A binder at this site has to handle two kinds of chemistry at once. The target, a winged helix DNA-binding domain-containing protein from Flavobacteriales, presents aliphatic side chains along its helices, interspersed with amides, basic residues and exposed backbone groups. The greasy surface needs covering, while any polar group buried along with it needs a partner to replace the water it loses. All structures and outcomes here come from a structural model, so they are plausible predictions that no experiment has checked.

The target sequence is: MDQADKLLNNPIRLVVVSNLHQVASADFTALIELTGATKGNLSIQLKKLQEANYIKIEKSFKDNYPNTRCSITKKGQHAFEKHVAYIKKLLQL

The starting minibinder, 87 residues long, is: EEEEDEYTNIVDFRLEVIGKDEEKKIYKIRITYRYPADDKPITRTFKLPKKSAKILLRLGRDYKKEKIKDIFQSAVGLLIALEALNQ

Modelled complex:
Amino acid sequence: MDQADKLLNNPIRLVVVSNLHQVASADFTALIELTGATKGNLSIQLKKLQEANYIKIEKSFKDNYPNTRCSITKKGQHAFEKHVAYIKKLLQL
Amino acid sequence: EEEEDEYTNIVDFRLEVIGKDEEKKIYKIRITYRYPADDKPITRTFKLPKKSAKILLRLGRDYKKEKIKDIFQSAVGLLIALEALNQ
Repeated sequence: MDQADKLLNNPIRLVVVSNLHQVASADFTALIELTGATKGNLSIQLKKLQEANYIKIEKSFKDNYPNTRCSITKKGQHAFEKHVAYIKKLLQL
Repeated sequence: EEEEDEYTNIVDFRLEVIGKDEEKKIYKIRITYRYPADDKPITRTFKLPKKSAKILLRLGRDYKKEKIKDIFQSAVGLLIALEALNQ
């Protein structure tokens, strides 16, 4: 049984899930700034996280402008905490 | 599936020790890297306990070993995530 989470073993996805674990939700623009990823790359990673039910993606309008907002699920929270504990042990943090 | 992970893994990375605090046993590490899907290199700086920094540096040296590759990617990802919280 692998100890590292395959989805969170990716830097972009880990940064996204880490942020959403800390805050209630974040929009697409905030996640771009945090990850340093291009819009296309981040969009793909968010879809992968959603497909695994690690995050929820809500599309809405903000002042009649399309807005994408992400939040973490209970499954994502548990997976993140387990993954972080594993990596901290390996790094002796 | 695994091809997509390699597409988003960090590449062209360089790790450097740019500072040492021997009394506090803290190393300052700089990493320069990029994502394969993106052209722009990214530079980040971490302060780590000396023993943790040495582990990270060893992982980077042994990166070509298949078992180390995933661990290194996760370690860098965690450090990026922790550093992002200081924004």

At the outset, the binder's second helix lies against target Asn9, Val15, Gln22 and the stretch from Val84 to Leu91, while its first helix meets the target's C-terminus. Binder loops and a strand reach the target's Leu34 to Thr38 segment, and the binder's acidic N-terminal loop pairs with target Arg13 and Lys48. Each round makes one mutation in the binder and compares it with the incumbent, the best design so far.

Round 1 changes Asp5 to Glu in the N-terminal loop, where the aspartate forms a salt bridge with target Arg13. The mutation is predicted to be neutral, and the starting design stays. Glutamate makes the same bridge, which suggests that the loop can absorb an extra methylene while keeping the charges together.

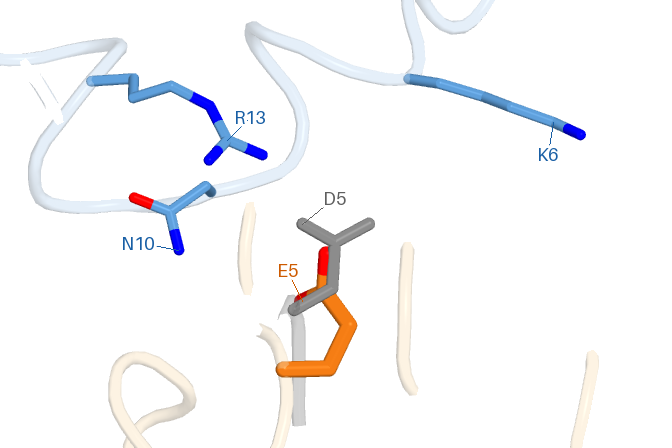
Binder Asp5 to Glu, with the old side chain in gray, the new one in orange, and target Lys6, Asn10 and Arg13 in blue. Each close-up shows one of several predicted models, with close polar atoms joined by dashes; the text follows the consensus of the predictions, so the two can differ.

Round 2 tries Tyr7 to Lys in the same loop, replacing a ring that has no stable contact with the target. Predicted binding is essentially unchanged. Lysine finds no lasting partner either. Nearby, the backbone of binder Thr8 gains a hydrogen bond to target Asn10 and binder Glu4 stops resting on target Lys48, to no net effect.

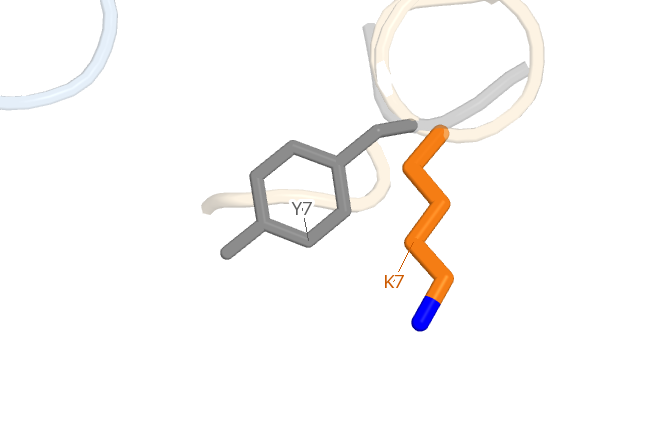
Binder Tyr7 to Lys, with no target residue near enough to be drawn.

In round 3, the mutation is Asp38 to Gln. This loop aspartate lies against target Thr38 and hydrogen bonds to both its side chain and its backbone. The calculation has no real preference, so aspartate remains. Glutamine bonds to the backbone of target Gly36 and Thr38 and rests on Ala37 and Thr38, and the Thr8 backbone bond to target Asn10 appears again. One polar arrangement seems to substitute for another, with no need for a negative charge.

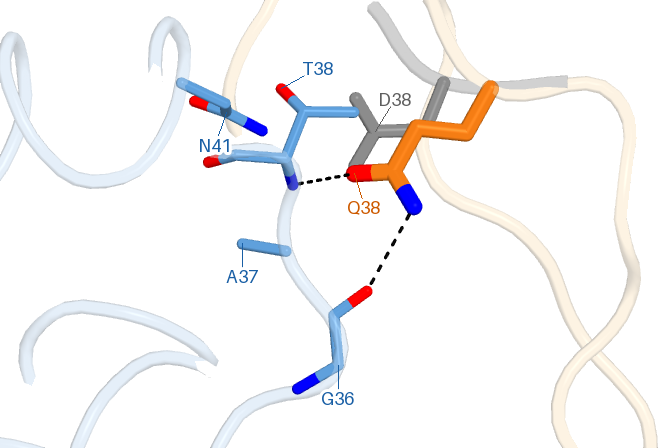
Binder Asp38 to Gln, shown with target Gly36, Ala37, Thr38 and Asn41.

Round 4 takes Thr8 to Gly, removing a loop side chain that hydrogen bonds to target Asn10 and leans on Gln45. Predicted binding is stronger, and this design becomes the incumbent. Glycine only grazes target Asn10, Pro11, Ile12, Asn41 and Gln45. However, the backbone of binder Tyr7 now bonds to target Asn41 and binder Tyr35 settles on target Gly36, while Glu4 gives up its packing against target Lys48. Glycine allows backbone angles that a branched threonine resists, so the likely benefit is a better fit for the surrounding loop.

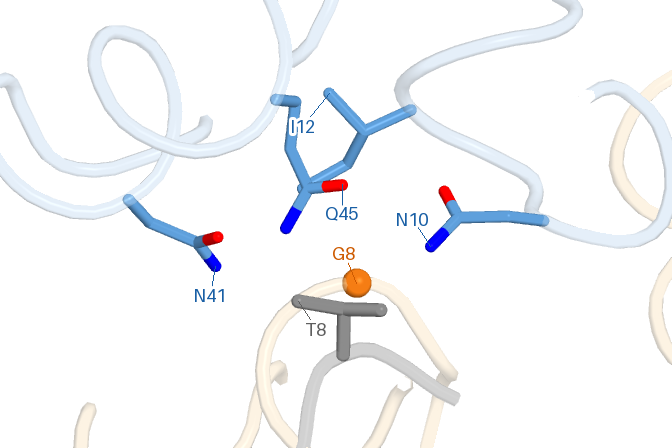
Binder Thr8 to Gly, shown with target Asn10, Ile12, Asn41 and Gln45.

Round 5 changes Gly77 to Val in the second helix, where the glycine lightly brushes target Pro11, Leu14 and Val15. The result is a much poorer predicted binder and is dropped. Valine presses against target Asn9, Asn10, Pro11 and Leu14. Binder Ser74 and Leu78 also gain contacts, but Tyr35 moves onto target Pro11 and loses its hold on Thr35, Gly36 and Ala37. The helix probably passes too close to the target here for a branched side chain, so the added contacts may reflect crowding.

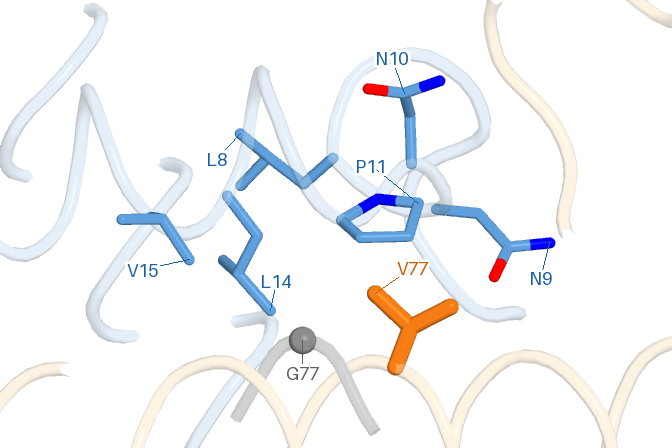
Binder Gly77 to Val, shown with target Asn9, Asn10, Pro11, Leu14 and Val15.

Farther along that helix, round 6 tests Leu82 to Trp. The leucine only just reaches target Leu93. No appreciable change in binding is predicted, and the incumbent stands. The indole does lie against target Lys88 and Leu93, but covering these probably exposed residues at the rim appears to bring little.

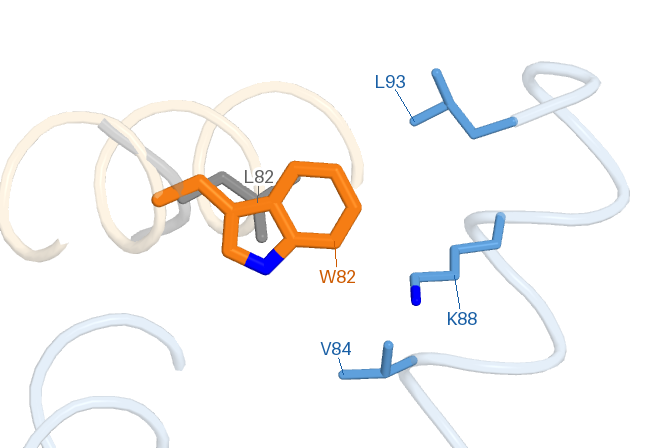
Binder Leu82 to Trp, shown with target Val84, Lys88 and Leu93.

Round 7 turns to Leu78 to Phe, at a second-helix position nestled against target Val84, Ile87 and Lys88. The calculation rates the two about equally, so leucine stays. Phenylalanine reaches the same partners, suggesting that this patch accepts either an aliphatic or an aromatic hydrophobe.

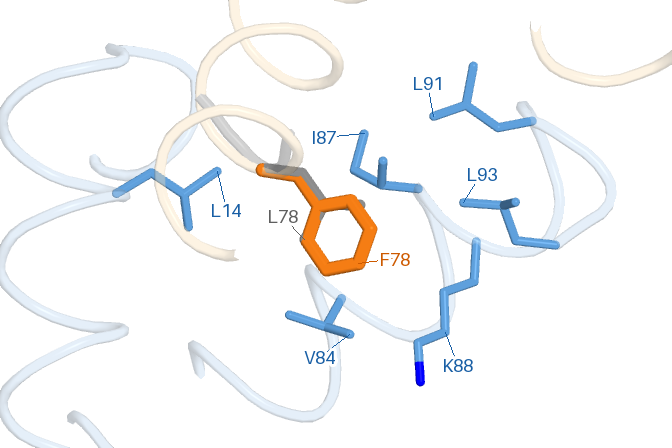
Binder Leu78 to Phe, shown with target Val84, Ile87, Lys88 and their neighbors.

Round 8 mutates Gln73 to Phe, also in the second helix. In the incumbent, the glutamine rests on target Pro11. This mutation is expected to hurt binding and is not kept. The ring leaves Pro11 and merely skims target Asn9. The N-terminal loop also rearranges: Tyr7 loses its backbone bond to target Asn41 and lies on Gly40, while the Gly8 backbone bonds to target Asn10. Aromatic rings often stack well on proline, but this one apparently cannot adopt the geometry, and the disturbed loop may add to the cost.

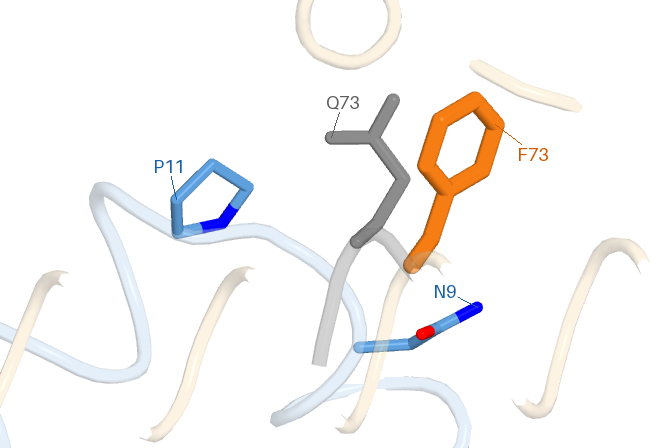
Binder Gln73 to Phe, shown with target Asn9 and Pro11.

In round 9, Leu78 to Glu puts a carboxylate where leucine meets target Val84, Ile87 and Lys88. Predicted binding is weaker, and the incumbent holds. Glutamate still touches Val84 and Ile87, but it loses the packing on Lys88 and forms no salt bridge in return. Binder Ser52 also slips off target Leu93. The likely penalty is that of stripping water from a charge beside nonpolar side chains.

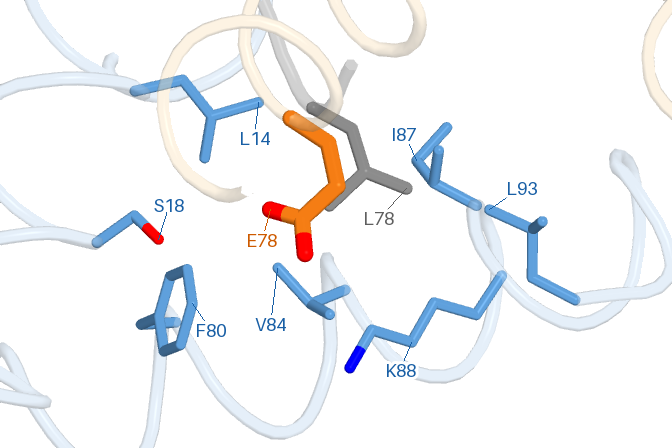
Binder Leu78 to Glu, shown with target Val84, Ile87, Lys88 and surrounding residues.

Round 10 places the opposite charge against the same target residues, with Leu78 to Arg. The calculation disfavors it, leaving leucine in place. Arginine keeps contact with target Val84 and Ile87 but brings its positive charge close to Lys88, and a new hydrogen bond from binder Asp70 to target Asn9 does not compensate. Repulsion may contribute, but since both charges fare worse and phenylalanine does not, the simplest reading is that the position needs a nonpolar side chain.

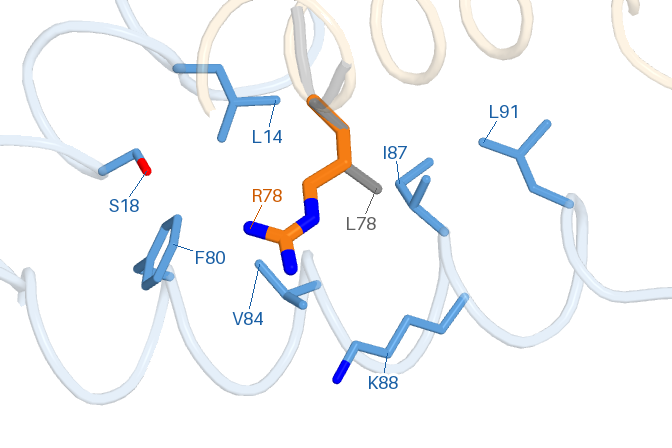
Binder Leu78 to Arg, shown with target Val84, Ile87, Lys88 and surrounding residues.

Round 11 moves to the first helix with Ser52 to Phe. The serine hydrogen bonds to the backbone of target Leu91 and Gln92 and sits against Leu93. The mutation is predicted to be strongly deleterious and is discarded. Phenylalanine contacts Leu91 and Leu93 but cannot replace the hydrogen bonds. Binder Pro49, Ile55 and Ala75 lose contact with target Leu93, Gln92 and Leu91, respectively, despite new bonds from binder Asp5 and Asp38 elsewhere. The small hydroxyl probably secures the target's tail, which a bulky ring pushes out of place.

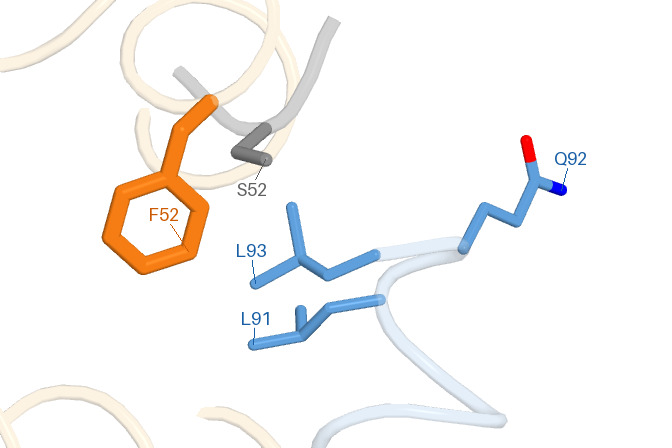
Binder Ser52 to Phe, shown with target Leu91, Gln92 and Leu93.

Round 12 exchanges Leu82 to Ile, at the position that grazes target Leu93. Predicted binding is about the same, and leucine is retained. Isoleucine makes an equally faint contact. Taken with the tryptophan result, this suggests that the shape of the hydrophobe matters little here.

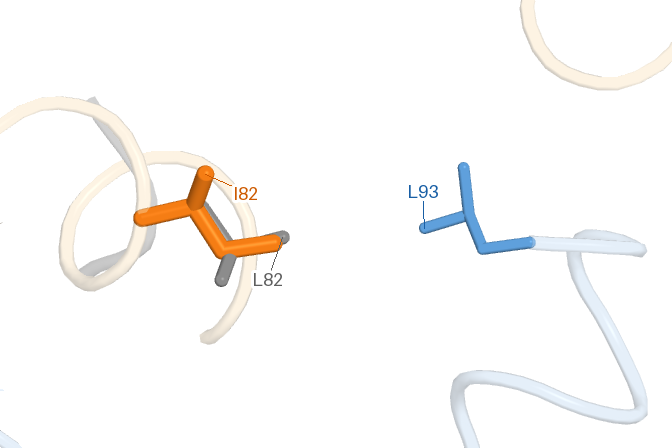
Binder Leu82 to Ile, shown with target Leu93.

Round 13 enlarges Ala81 to Val, where the alanine's methyl points from the second helix at target Val15. The variant is a poorer predicted binder and is set aside. Valine keeps Val15 and adds target Ser18, so lost contacts do not explain the result. Tight space or valine's lower helix propensity could be responsible.

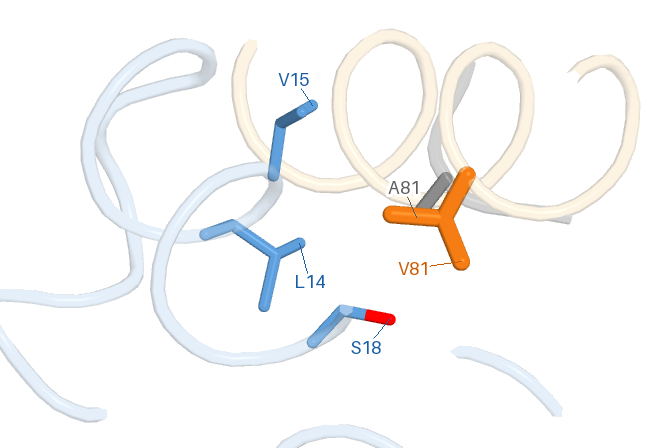
Binder Ala81 to Val, shown with target Leu14, Val15 and Ser18.

Round 14 tries Ala81 to Gln, a longer, polar replacement for the methyl on target Val15. Binding is predicted to weaken, so alanine stays. Glutamine leaves Val15 for target Ser18 and Asn19 without hydrogen bonding to either, while the backbone of binder Asp5 gains a bond to target Asn10. Because glutamine is comfortable in helices, limited room is the better shared explanation for the two results at this position.

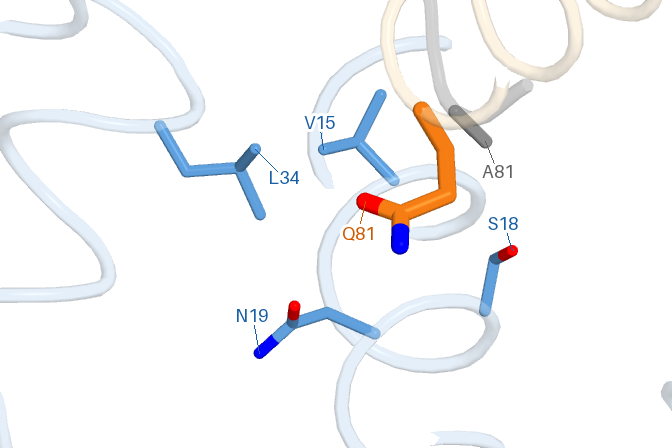
Binder Ala81 to Gln, shown with target Val15, Ser18, Asn19 and Leu34.

In round 15, Ala75 to Pro alters a residue within the second helix that sits against target Leu91. The calculation strongly disfavors it, and the incumbent remains. Proline has no stable target contact, and the binder shifts on the target. Binder Lys51 and Gln73 pick up target Gln92 and Asn9, but Tyr35 loses target Thr35 and Gly36, and Ala81 loses Val15. Proline lacks the amide hydrogen that a helix uses and is bulkier than alanine, so it may both distort the helix and spoil a close fit.

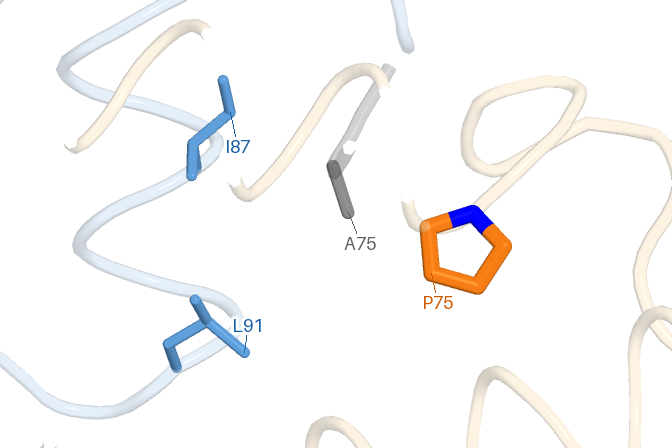
Binder Ala75 to Pro, shown with target Ile87 and Leu91.

Round 16 changes Ile71 to Glu, earlier in that helix, where isoleucine lies on target Leu90. The predicted effect is neutral, and isoleucine is kept. Glutamate still rests on Leu90. Binder Asp70 takes over from Ser74 in hydrogen bonding to target Asn9, and binder Leu79 reaches target Leu91. Unlike position 78, this spot probably lets the methylenes touch the target while the carboxylate stays in water.

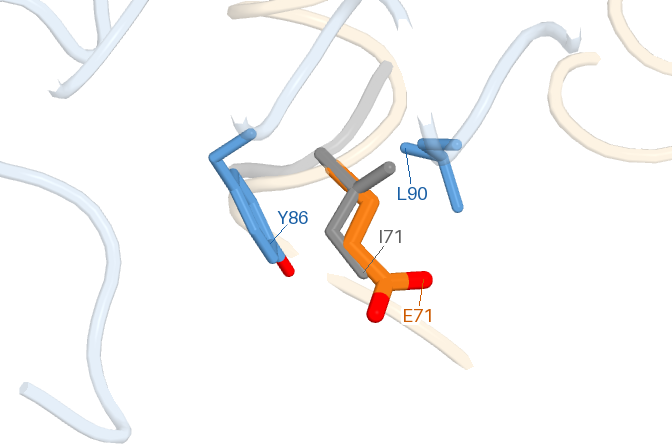
Binder Ile71 to Glu, shown with target Tyr86 and Leu90.

Round 17 tests Leu56 to Phe in the first helix, where leucine has no lasting contact with the target. The calculation favors this mutation, and it joins Gly8 in the new incumbent. Phenylalanine only brushes target Leu91, and binder Ala81 loses its contact with target Val15, so the contacts do not account for the gain. The ring may improve packing within the binder around the surface that receives Leu91.

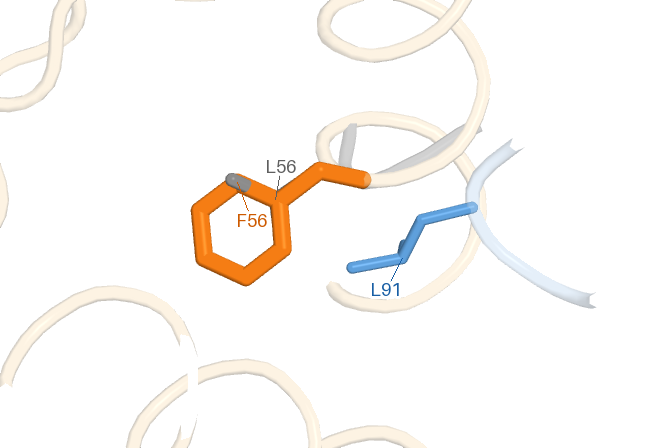
Binder Leu56 to Phe, shown with target Leu91.

Round 18 takes Ala75 to Leu, putting a larger hydrophobe where alanine meets target Leu91. Predicted binding is far weaker, and the incumbent is unchanged. Leucine makes no stable target contact. Binder Ser52 loses its bonds to the backbone of target Leu91 and Gln92, and Pro49 leaves target Leu93, although binder Asp38 and Leu78 gain target Asn41 and Leu14. Leucine suits helices well, so this result and the proline one together suggest that Leu91 needs the space that alanine leaves open.

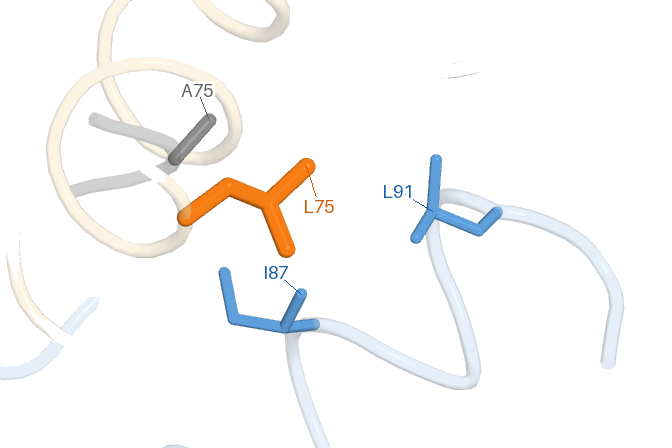
Binder Ala75 to Leu, shown with target Ile87 and Leu91.

The best design carries Thr8 to Gly and Leu56 to Phe. It is a much better predicted binder than the start, and its interface is modelled with confidence.

Its sequence is: EEEEDEYGNIVDFRLEVIGKDEEKKIYKIRITYRYPADDKPITRTFKLPKKSAKIFLRLGRDYKKEKIKDIFQSAVGLLIALEALNQ

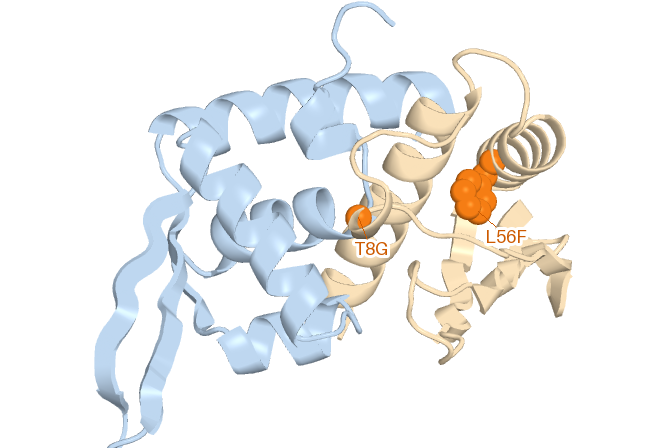
The final complex, with the target in pale blue, the binder in pale orange, and the positions changed from the start as orange spheres.

The predictions favor a binder that leaves room for this target. At the target's C-terminus, they favor a small hydrogen-bonding residue at binder position 52, bonded to the backbone of Leu91 and Gln92, with alanine at 75 against Leu91 and phenylalanine at 56 close by. Along the second helix, they favor a leucine-like or aromatic hydrophobe at 78 against target Val84, Ile87 and Lys88, glycine at 77 and alanine at 81 near target Val15, and glutamine over phenylalanine at 73 beside target Pro11.

In the N-terminal loop, the calculation prefers glycine at 8, apparently so that the neighboring backbone can reach target Asn41. Either acid serves at 5 opposite target Arg13, and binder positions 7, 38, 71 and 82 tolerate the replacements tried. Binder Tyr35 and Arg44 hold the target's Leu34 to Ala37 segment, and Ser74 bonds to target Asn9 and His83, though none of these binder residues is tested by mutation. What the predictions advise avoiding is added bulk at 52, 75, 77 and 81, proline at 75, and a charge of either sign at 78, even where the new side chain touches more of the target.